User: The target is the DUF2187 domain-containing protein from the Bacillus cereus group.

Target sequence: MDHNTKVKLGDYVQFLYRKNSNLQLTGFVVNILQNTIVVDITEMVDIEVDDVRQVVKHGYYNKVVPTQIKNNAS

Starting antibody Fv, numbered sequentially along each chain: VH: QVQLQQPGAELVKPGTSMKLSCKASGYTFTNYRMHWVKQRPGQGLEWIGMIIPQFGITKYNENFKSKATLTVDKSSSTAYMQFSSLTSEDSAVYYCVRTLSGLPSDDYAFAYWGQGTTLTVSS VL: DIVLTQSPASLAVSLGQRATISCRASESLLFLDTNQLHWYQQKPGQPPKLLIFRASTLESGIPVRFSGSGSRTDFTLTINPVEADDVATYYCHQDLRYPSTFGSGTKLEIK

Computed backbone of the complex, before any changes:
């Protein structure tokens, strides 16, 4: 299975940064493609990643709940 | 229908701080990012930063991190930029700008601009 | 920071002719299959106005004589035919990476 069919636009996801697997990124889904999703990571603070968007393959992210993100991001 | 209302002009003395306003109407304020852009007379455009009104989350151009603070008042659909310790280099037109599409879309082009506030810092 | 270099800094074009404005990025603006480059028109005393987004998509209400092309690092705004209403300064802009940046502008005049 090459995708997570339950994710939708605006969902929050967590995933490992492709260029540094020690860095976990959190963002919200702005596009869903056949093999990947596009995630906006603008809400991340105190990181040295300047990209507005990340591409993540299906199977490489976990959906998180908004209440969980709100508590963690404050 | 989308409108971003800014005061036309502000005259202030060096060393003061002040808060520029941007009153949004004609759309759901919390669904769109708000950006701020500086333009000195006869010069180009410089991105100051942005705020996500729903959460108050900000991103800044490094050149403005110590100069500007972005906030919102969701109840009045108003975005603010507060300056610390103004100098003559801060004299410019300041625009607030809304993106083309609302979240969670990925269309972030700068579609709607305020008329700009001309800030003059003069001793 | 991504630097956008516009050329020429100014140009004069006869009414009815073609104007071509270049924007070169210091790194590729391609994200998947779309380019994160936008074009704006600014007339004196007015805020910038969005013309084209994602390199080639015409904004609603903008005349079809404006078009955008290019990919990765090399982009072109074309105005054909040029009309008197087109006298303005034109800026390119990228939203691929923070800080978001603009080109230095190209001033268009009628000769």
């Amino acid at each position: 299975m090459d995708h997570n069919t339950k994710v939708k636009l605006g969902d929050y996801v967590q995933f490992l940064y492709r260029k540094n697997s020690n860095l976990q990124l959190t963002g919200f889904v702005v596009n869903i493609l056949q093999n990947t999703i596009v995630v906006d990571i603008t809400e991340m603070v105190d990181i040295e990643v300047d990209d507005v968007r990340q591409v993540v393959k299906h199977g490489y992210y976990n959906k998180v709940v908004p209440t969980q993100i709100k508590n963690n991001a404050s | 229908q989308v409108q971003l209302q800014q005061p036309g002009a502000e005259l202030v003395k060096p060393g003061t701080s002040m808060k520029l306003s941007c009153k949004a109407s004609g759309y759901t304020f919390t669904n769109y990012r708000m950006h701020w852009v500086k333009q000195r007379p006869g010069q180009g455009l410089e991105w100051i930063g942005m705020i996500i009104p729903q959460f108050g989350i900000t991103k800044y151009n490094e050149n403005f991190k110590s100069k500007a603070t972005l906030t919102v008042d969701k109840s009045s659909s108003t975005a603010y930029m507060q300056f610390s310790s103004l100098t003559s280099e801060d004299s410019a037109v300041y625009y607030c700008v809304r993106t083309l599409s609302g979240l969670p879309s990925d269309d972030y082009a700068f579609a709607y601009w305020g008329q700009g506030t001309t800030l003059t810092v003069s001793s | 920071d991504i630097v956008l270099t516009q050329s020429p800094a100014s140009l004069a074009v006869s009414l009815g002719q073609r104007a071509t404005i270049s924007c070169r990025a210091s790194e590729s603006l391609l994200f998947l299959d779309t380019n994160q480059l936008h074009w704006y028109q600014q007339k004196p005393g007015q805020p910038p106005k969005l013309l084209i987004f994602r390199a080639s998509t015409l904004e609603s209400g903008i005349p079809v004589r404006f078009s955008g092309s290019g990919s990765r690092t090399d982009f072109t705004l074309t105005i054909n035919p040029v009309e008197a209403d087109d006298v303005a300064t034109y800026y390119c802009h990228q939203d691929l990476r923070y800080p978001s940046t603009f080109g230095s502008g190209t001033k268009l005049e009628i000769k």

Model: Every structure and binding effect described here is computed, not measured.

User: VH I57 rests against target E43, and VL F31 against target V38, R53 and V55. Do VH I57L and VL F31Y disrupt association?

Model: Yes, severe disruption is predicted, with no reliable pose. Leucine moves a branch point and tyrosine brings a hydroxyl to a partly nonpolar patch; either could be responsible.

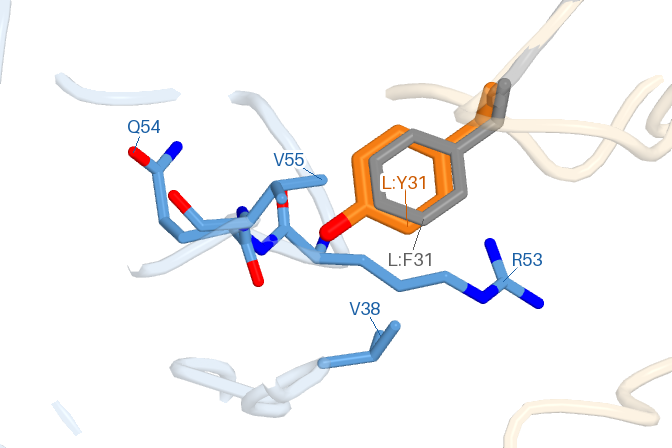
VL F31Y overlaid on the starting pose near target V38, R53 and V55, with the old side chain gray, the new orange and the target blue. Dashes in these pictures mark polar contacts in a single prediction; the text follows the consensus of the predictions, so the two can differ.

User: VH F55 grazes target Y12 and E43, while VH P104 contacts target L9, G10 and F28. Are VH F55I and P104L expected to increase affinity?

Model: Yes, an increase is expected, making this the incumbent. VH I55 settles against target E43, L104 keeps proline's partners, and VH D106 gains a hydrogen bond to target N31. Leucine may suit that hydrophobic patch better, though the mutations share the credit.

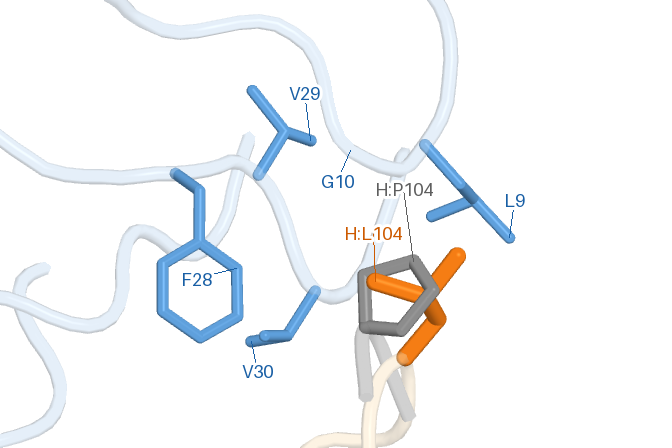
VH P104L with target L9, G10 and F28.

User: What verdict would you give VH G56D and F110L? G56 skims target K70 and N72; F110 has no lasting contact.

Model: Strongly unfavourable; predicted binding drops and no dependable pose emerges. Losing glycine's flexibility or phenylalanine's bulk might reshape the loops.

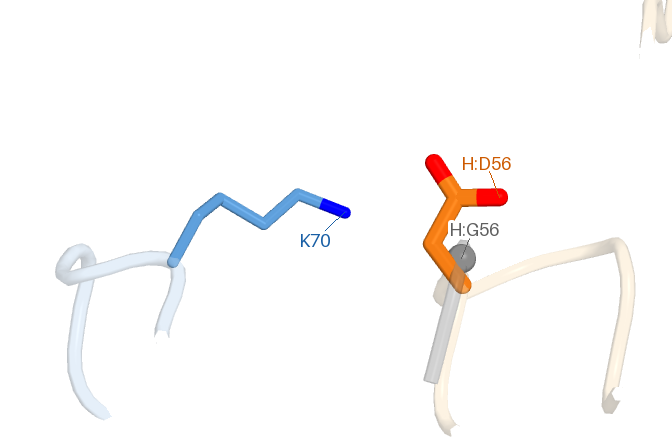
VH G56D overlaid on the earlier pose near target K70.

User: Neither VH F110 nor VL T34 steadily touches the target. Does combining VH F110L with VL T34D disrupt association?

Model: Yes, heavily, in a prediction that leaves the pose unresolved. Contacts don't explain it. F110L appears in both recent losses, suggesting a structural role for phenylalanine without isolating it.

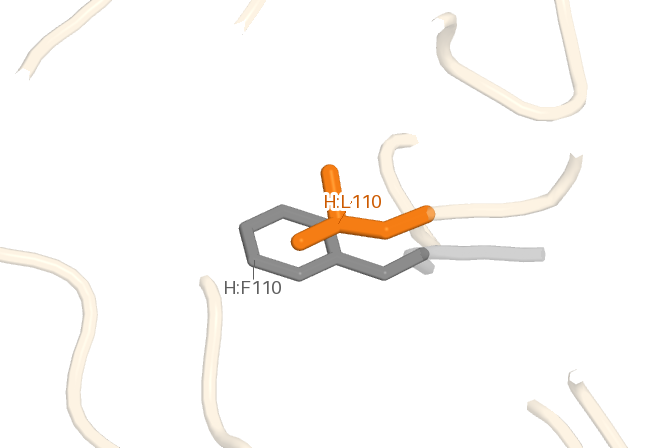
VH F110L, with no target residue close enough to draw.

User: Are VH N31E, VH G56D and VL S100W expected to raise affinity? Only G56 even brushes the target, at K70 and N72.

Model: Yes, a rise is expected, and this becomes the incumbent. VH E31 reaches target N72, VL W100 grazes target V52, and VH D56 makes no steady contact. The added reach may help, although VH L103 and L104 leave target F28. G56D is evidently tolerable in this company.

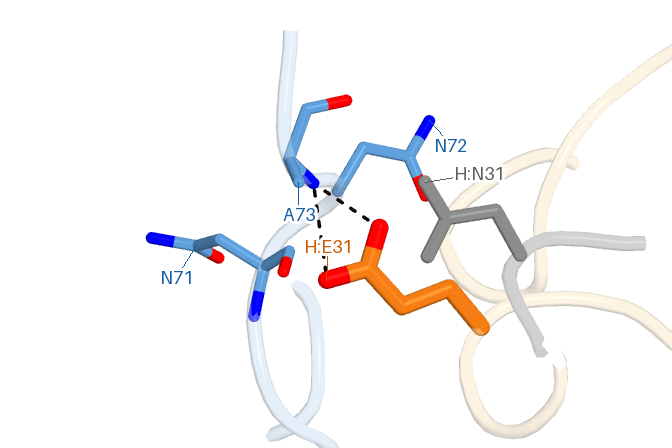
VH N31E with target N71, N72 and A73.

User: What is the verdict on VH E31N, L104G and D106E? E31 touches target N72, and L104 target L9, I69 and N71. D106 lies against target V30 and hydrogen-bonds to target N31 and, through its backbone, R53.

Model: Very unfavourable; computed binding falls sharply. VH E106 preserves those hydrogen bonds, but VH N31 loses contact and G104 only skims the surface around target L9. Stripping a hydrophobic side chain from that patch is a plausible cost.

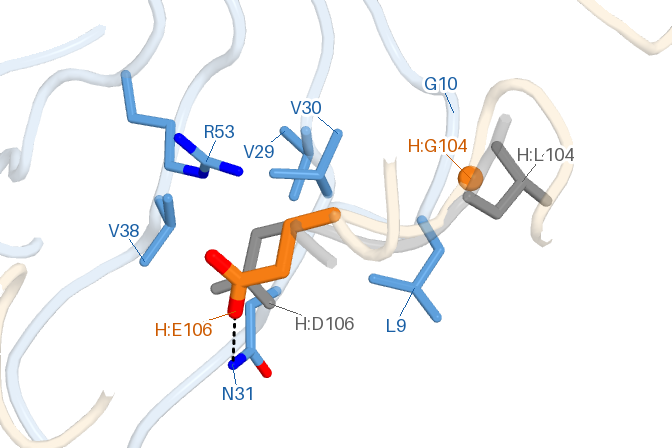
VH D106E and L104G with target L9, V30, N31 and R53.

User: VH D106 hydrogen-bonds to target N31 and R53, and VL D95 forms a salt bridge with that arginine. Do VH D106T and VL D95L disrupt association?

Model: Yes, the model predicts major disruption and cannot place the antibody reliably. Removing both carboxylates probably leaves target R53 poorly compensated.

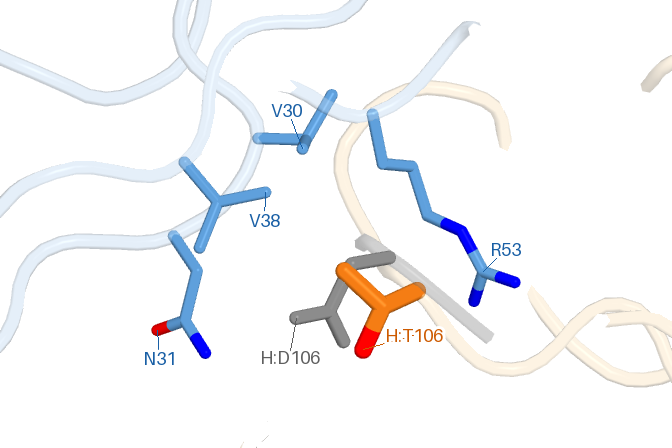
VH D106T with target V30, N31 and R53.

User: Should VH G102F, VH S105D and VL Q36R increase affinity? G102 has no steady partner, S105 brushes target V30, and Q36 hydrogen-bonds to target R53.

Model: No; a large decrease is expected, without a trustworthy pose. Arginine might repel target R53, while the VH mutations add bulk and charge to CDR-H3.

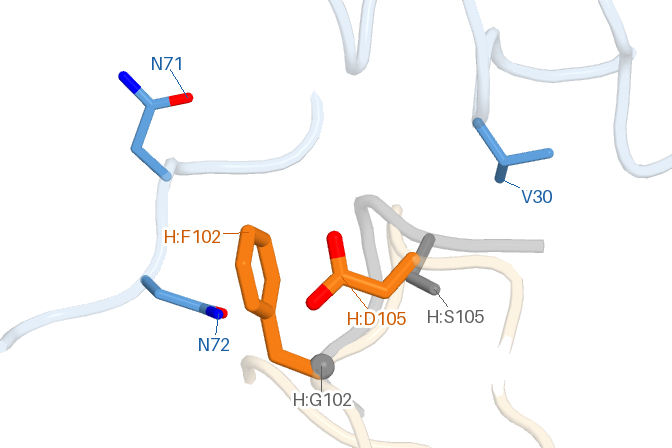
VH S105D and G102F overlaid on the earlier pose near target V30, N71 and N72.

User: VH I57 contacts target T42 and E43, and VH L104 target L9, I69 and N71. How would you judge VH I57N with L104Q?

Model: Highly unfavourable; predicted binding plunges and the pose is uncertain. Both swap hydrocarbon for amides, which are likely costlier to bury.

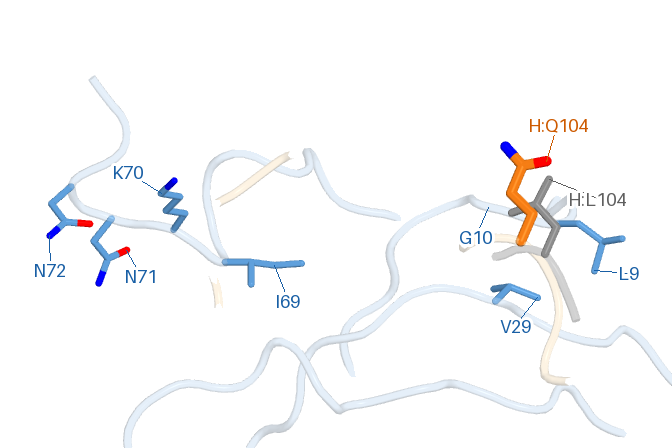
VH L104Q with target L9, I69 and N71.

User: Do VH I52T, VH L103M and VL L96W disrupt association? I52 contacts target F28 and T42, L103 meets target I69, and L96 lightly touches target D50 through R53.

Model: Yes, association is predicted to weaken, and the pose shifts. VH M103 reaches target F28, but T52 only grazes target T42 and VL W96 remains loosely engaged. The smaller, polar threonine may cover F28 less well.

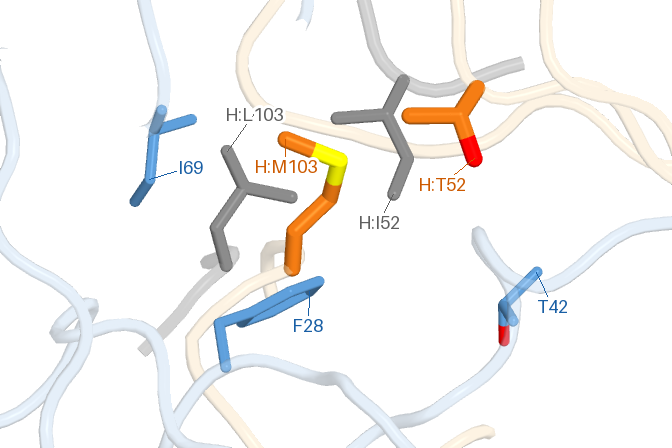
VH L103M and I52T with target F28, T42 and I69.

User: VH L104 still meets target L9, I69 and N71, and VH S105 skims target V30. Is higher affinity expected from VH L104M and S105W?

Model: No; a steep decrease is expected. Both new side chains contact target L9, but VH D106 loses its hydrogen bond to target N31. Tryptophan's bulk may displace its neighbour.

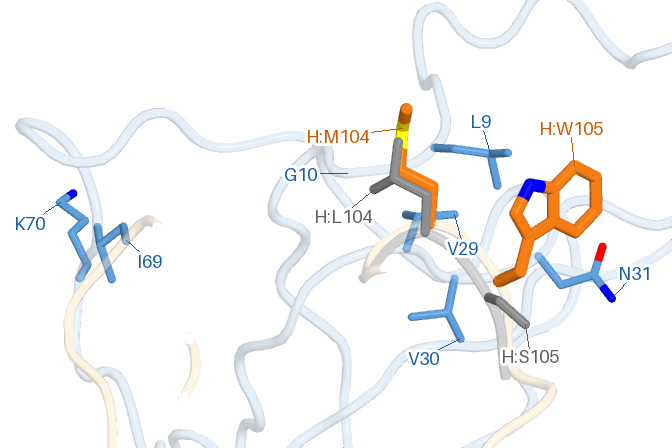
VH L104M and S105W with target L9, V30 and N31.

User: What verdict do VH L103F and VL T34D get? L103 rests on target I69; T34 has no regular partner.

Model: Strongly unfavourable; modelled binding collapses, leaving no credible pose. Both variants containing T34D have fared badly, which casts suspicion on it, though the contacts offer no reason.

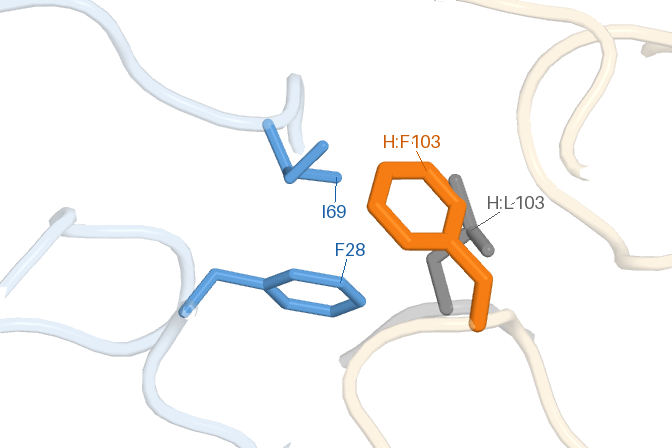
VH L103F overlaid on the earlier pose near target F28 and I69.

User: VH I55 contacts target I69, and VL L96 grazes target D50 through R53. Do VH I55Y and VL L96Y disrupt association?

Model: Yes, weaker association is predicted. VH Y55 reaches target Y12 and F28, while VL Y96 stays peripheral. VH D106 gains a salt bridge with target R53 but leaves target N31, perhaps a poor trade.

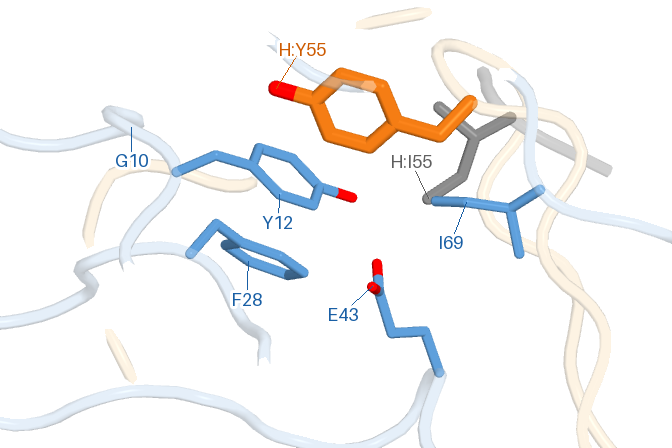
VH I55Y with target Y12, F28 and I69.

User: Are VH L103F and D107L expected to increase affinity? L103 touches target I69, and D107 has no steady contact.

Model: Yes, an increase is expected, and this variant takes over as incumbent. VH F103 lies against target F28, as do VH I55 and L104, suggesting a better hydrophobic cluster. VH L107 makes no steady contact but could influence the loop's shape. Phenylalanine's success here adds to the suspicion of VL T34D.

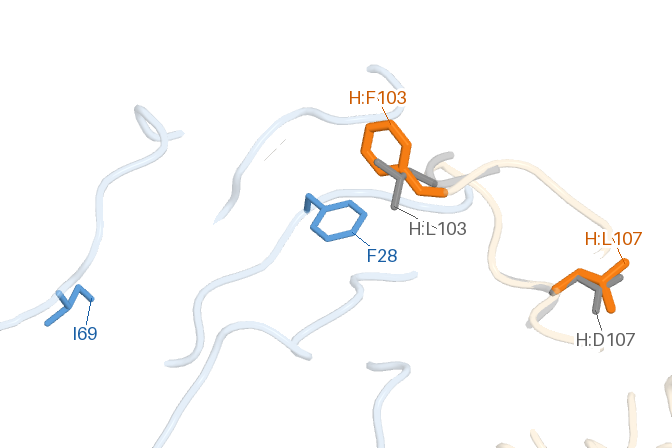
VH L103F and D107L with target F28 and I69.

User: What is your verdict on VH Y108R, VL L32N and VL L96F? Y108 hydrogen-bonds to target D40 and contacts target V52 and R53. L32 touches target V55, and L96 shares a backbone hydrogen bond with target V52.

Model: Very unfavourable; predicted binding drops far, with no settled pose. Arginine could repel target R53 and asparagine is a poor partner for valine, but the effects cannot be separated.

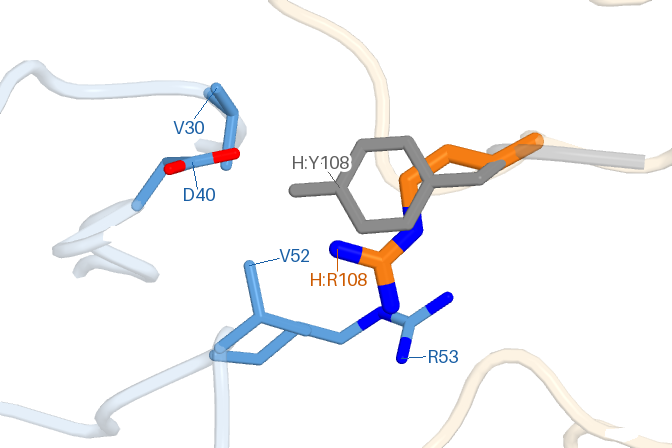
VH Y108R overlaid on the earlier pose near target D40, V52 and R53.

User: VH F103 and L104 both contact target F28, and L104 also covers target L9 and G10. Do VH F103L and L104G disrupt association?

Model: Yes, it is predicted to weaken. VH L103 retains target F28, but G104 hardly reaches the patch, and VH D106 again exchanges target N31 for a salt bridge with R53. Reduced hydrophobic coverage is a likely cause.

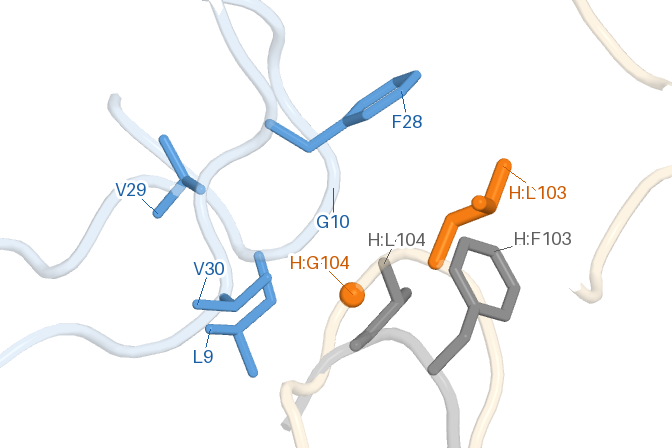
VH L104G and F103L with target L9, G10 and F28.

User: Should VH S105D and Y108I raise affinity? S105 brushes target V30; Y108 meets target D40, V52 and R53.

Model: No; a large decrease is expected. VH D105 still brushes target V30, but I108 cannot hydrogen-bond to target D40 and only skims R53. VL Q36 also loses its hydrogen bond to R53. Tyrosine's ring and hydroxyl probably organise this area, though the new charge may hurt too.

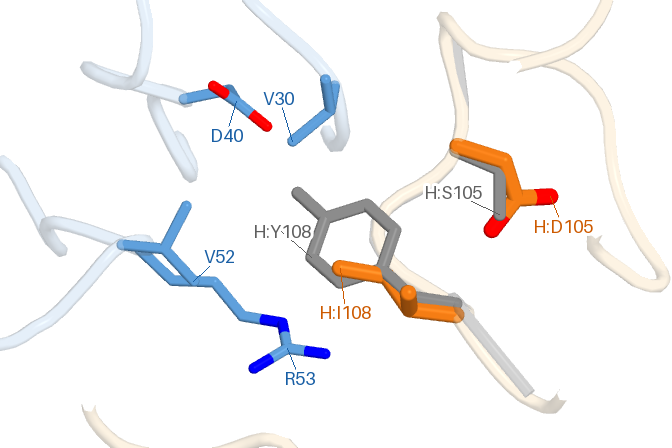
VH Y108I and S105D with target V30, D40, V52 and R53.

User: How do VH I57R and L104I fare? I57 contacts target E43, and L104 target L9, G10 and F28.

Model: Unfavourably; computed binding goes down. VH R57 forms a salt bridge with target E43, yet VH I104 and I55 lose target F28, and VL L96 loses its backbone bond to target V52. The new charge pair apparently cannot offset those losses.

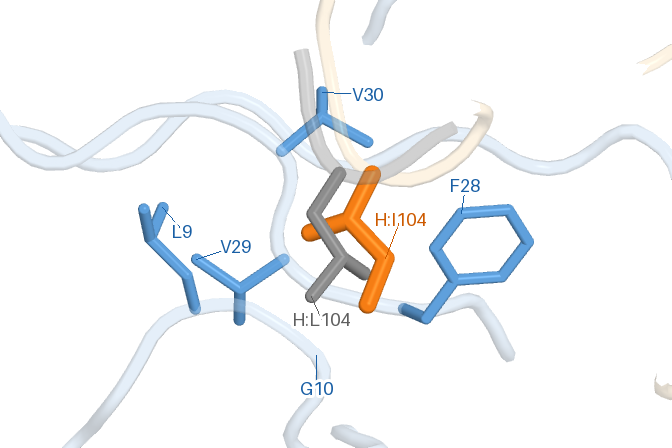
VH L104I with target L9, G10 and F28.

User: Which design is best overall?

Model: The incumbent carrying VH N31E, F55I, G56D, L103F, P104L and D107L, plus VL S100W. It is predicted to bind far better than the start, with a confidently modelled interface.

Final sequence: VH: QVQLQQPGAELVKPGTSMKLSCKASGYTFTEYRMHWVKQRPGQGLEWIGMIIPQIDITKYNENFKSKATLTVDKSSSTAYMQFSSLTSEDSAVYYCVRTLSGFLSDLYAFAYWGQGTTLTVSS VL: DIVLTQSPASLAVSLGQRATISCRASESLLFLDTNQLHWYQQKPGQPPKLLIFRASTLESGIPVRFSGSGSRTDFTLTINPVEADDVATYYCHQDLRYPWTFGSGTKLEIK

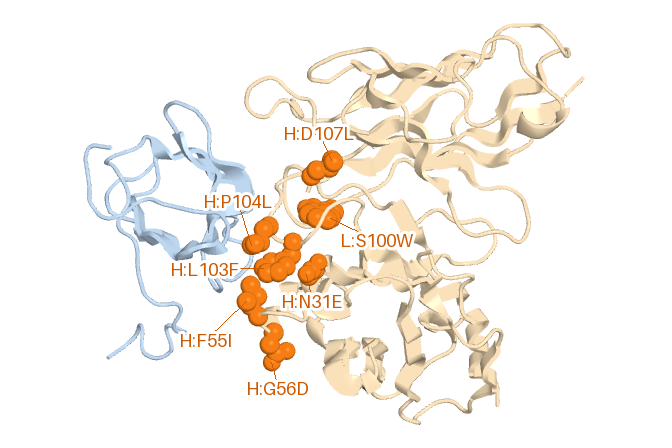
The final complex, with the target pale blue, the binder pale orange and the changed side chains as orange spheres.

User: What does this target want from a binder?

Model: The predictions favour hydrophobic cover for target F28, supplied by VH I52, I55, F103 and L104, with that leucine extending over target L9 and G10. Target R53 suits acidic and polar partners in VL D95 and Q36, alongside aromatic VL F31 and VH Y108. Target D40 takes a salt bridge from VH R33 and a hydrogen bond from Y108, while target N31 pairs with VH D106. VL L96 and Y98 make backbone bonds to target V52 and D50, VL L32 covers target V55, and VH I57 rests on target E43.

The predictions discourage small or polar residues at VH 104, bulk or charge at VH 105, replacing VH I57 or Y108, and removing acids or adding positive charge near target R53. VH F110L and VL T34D are also suspect, although neither original residue steadily contacts the target. Since every variant combines mutations, these preferences remain inferences.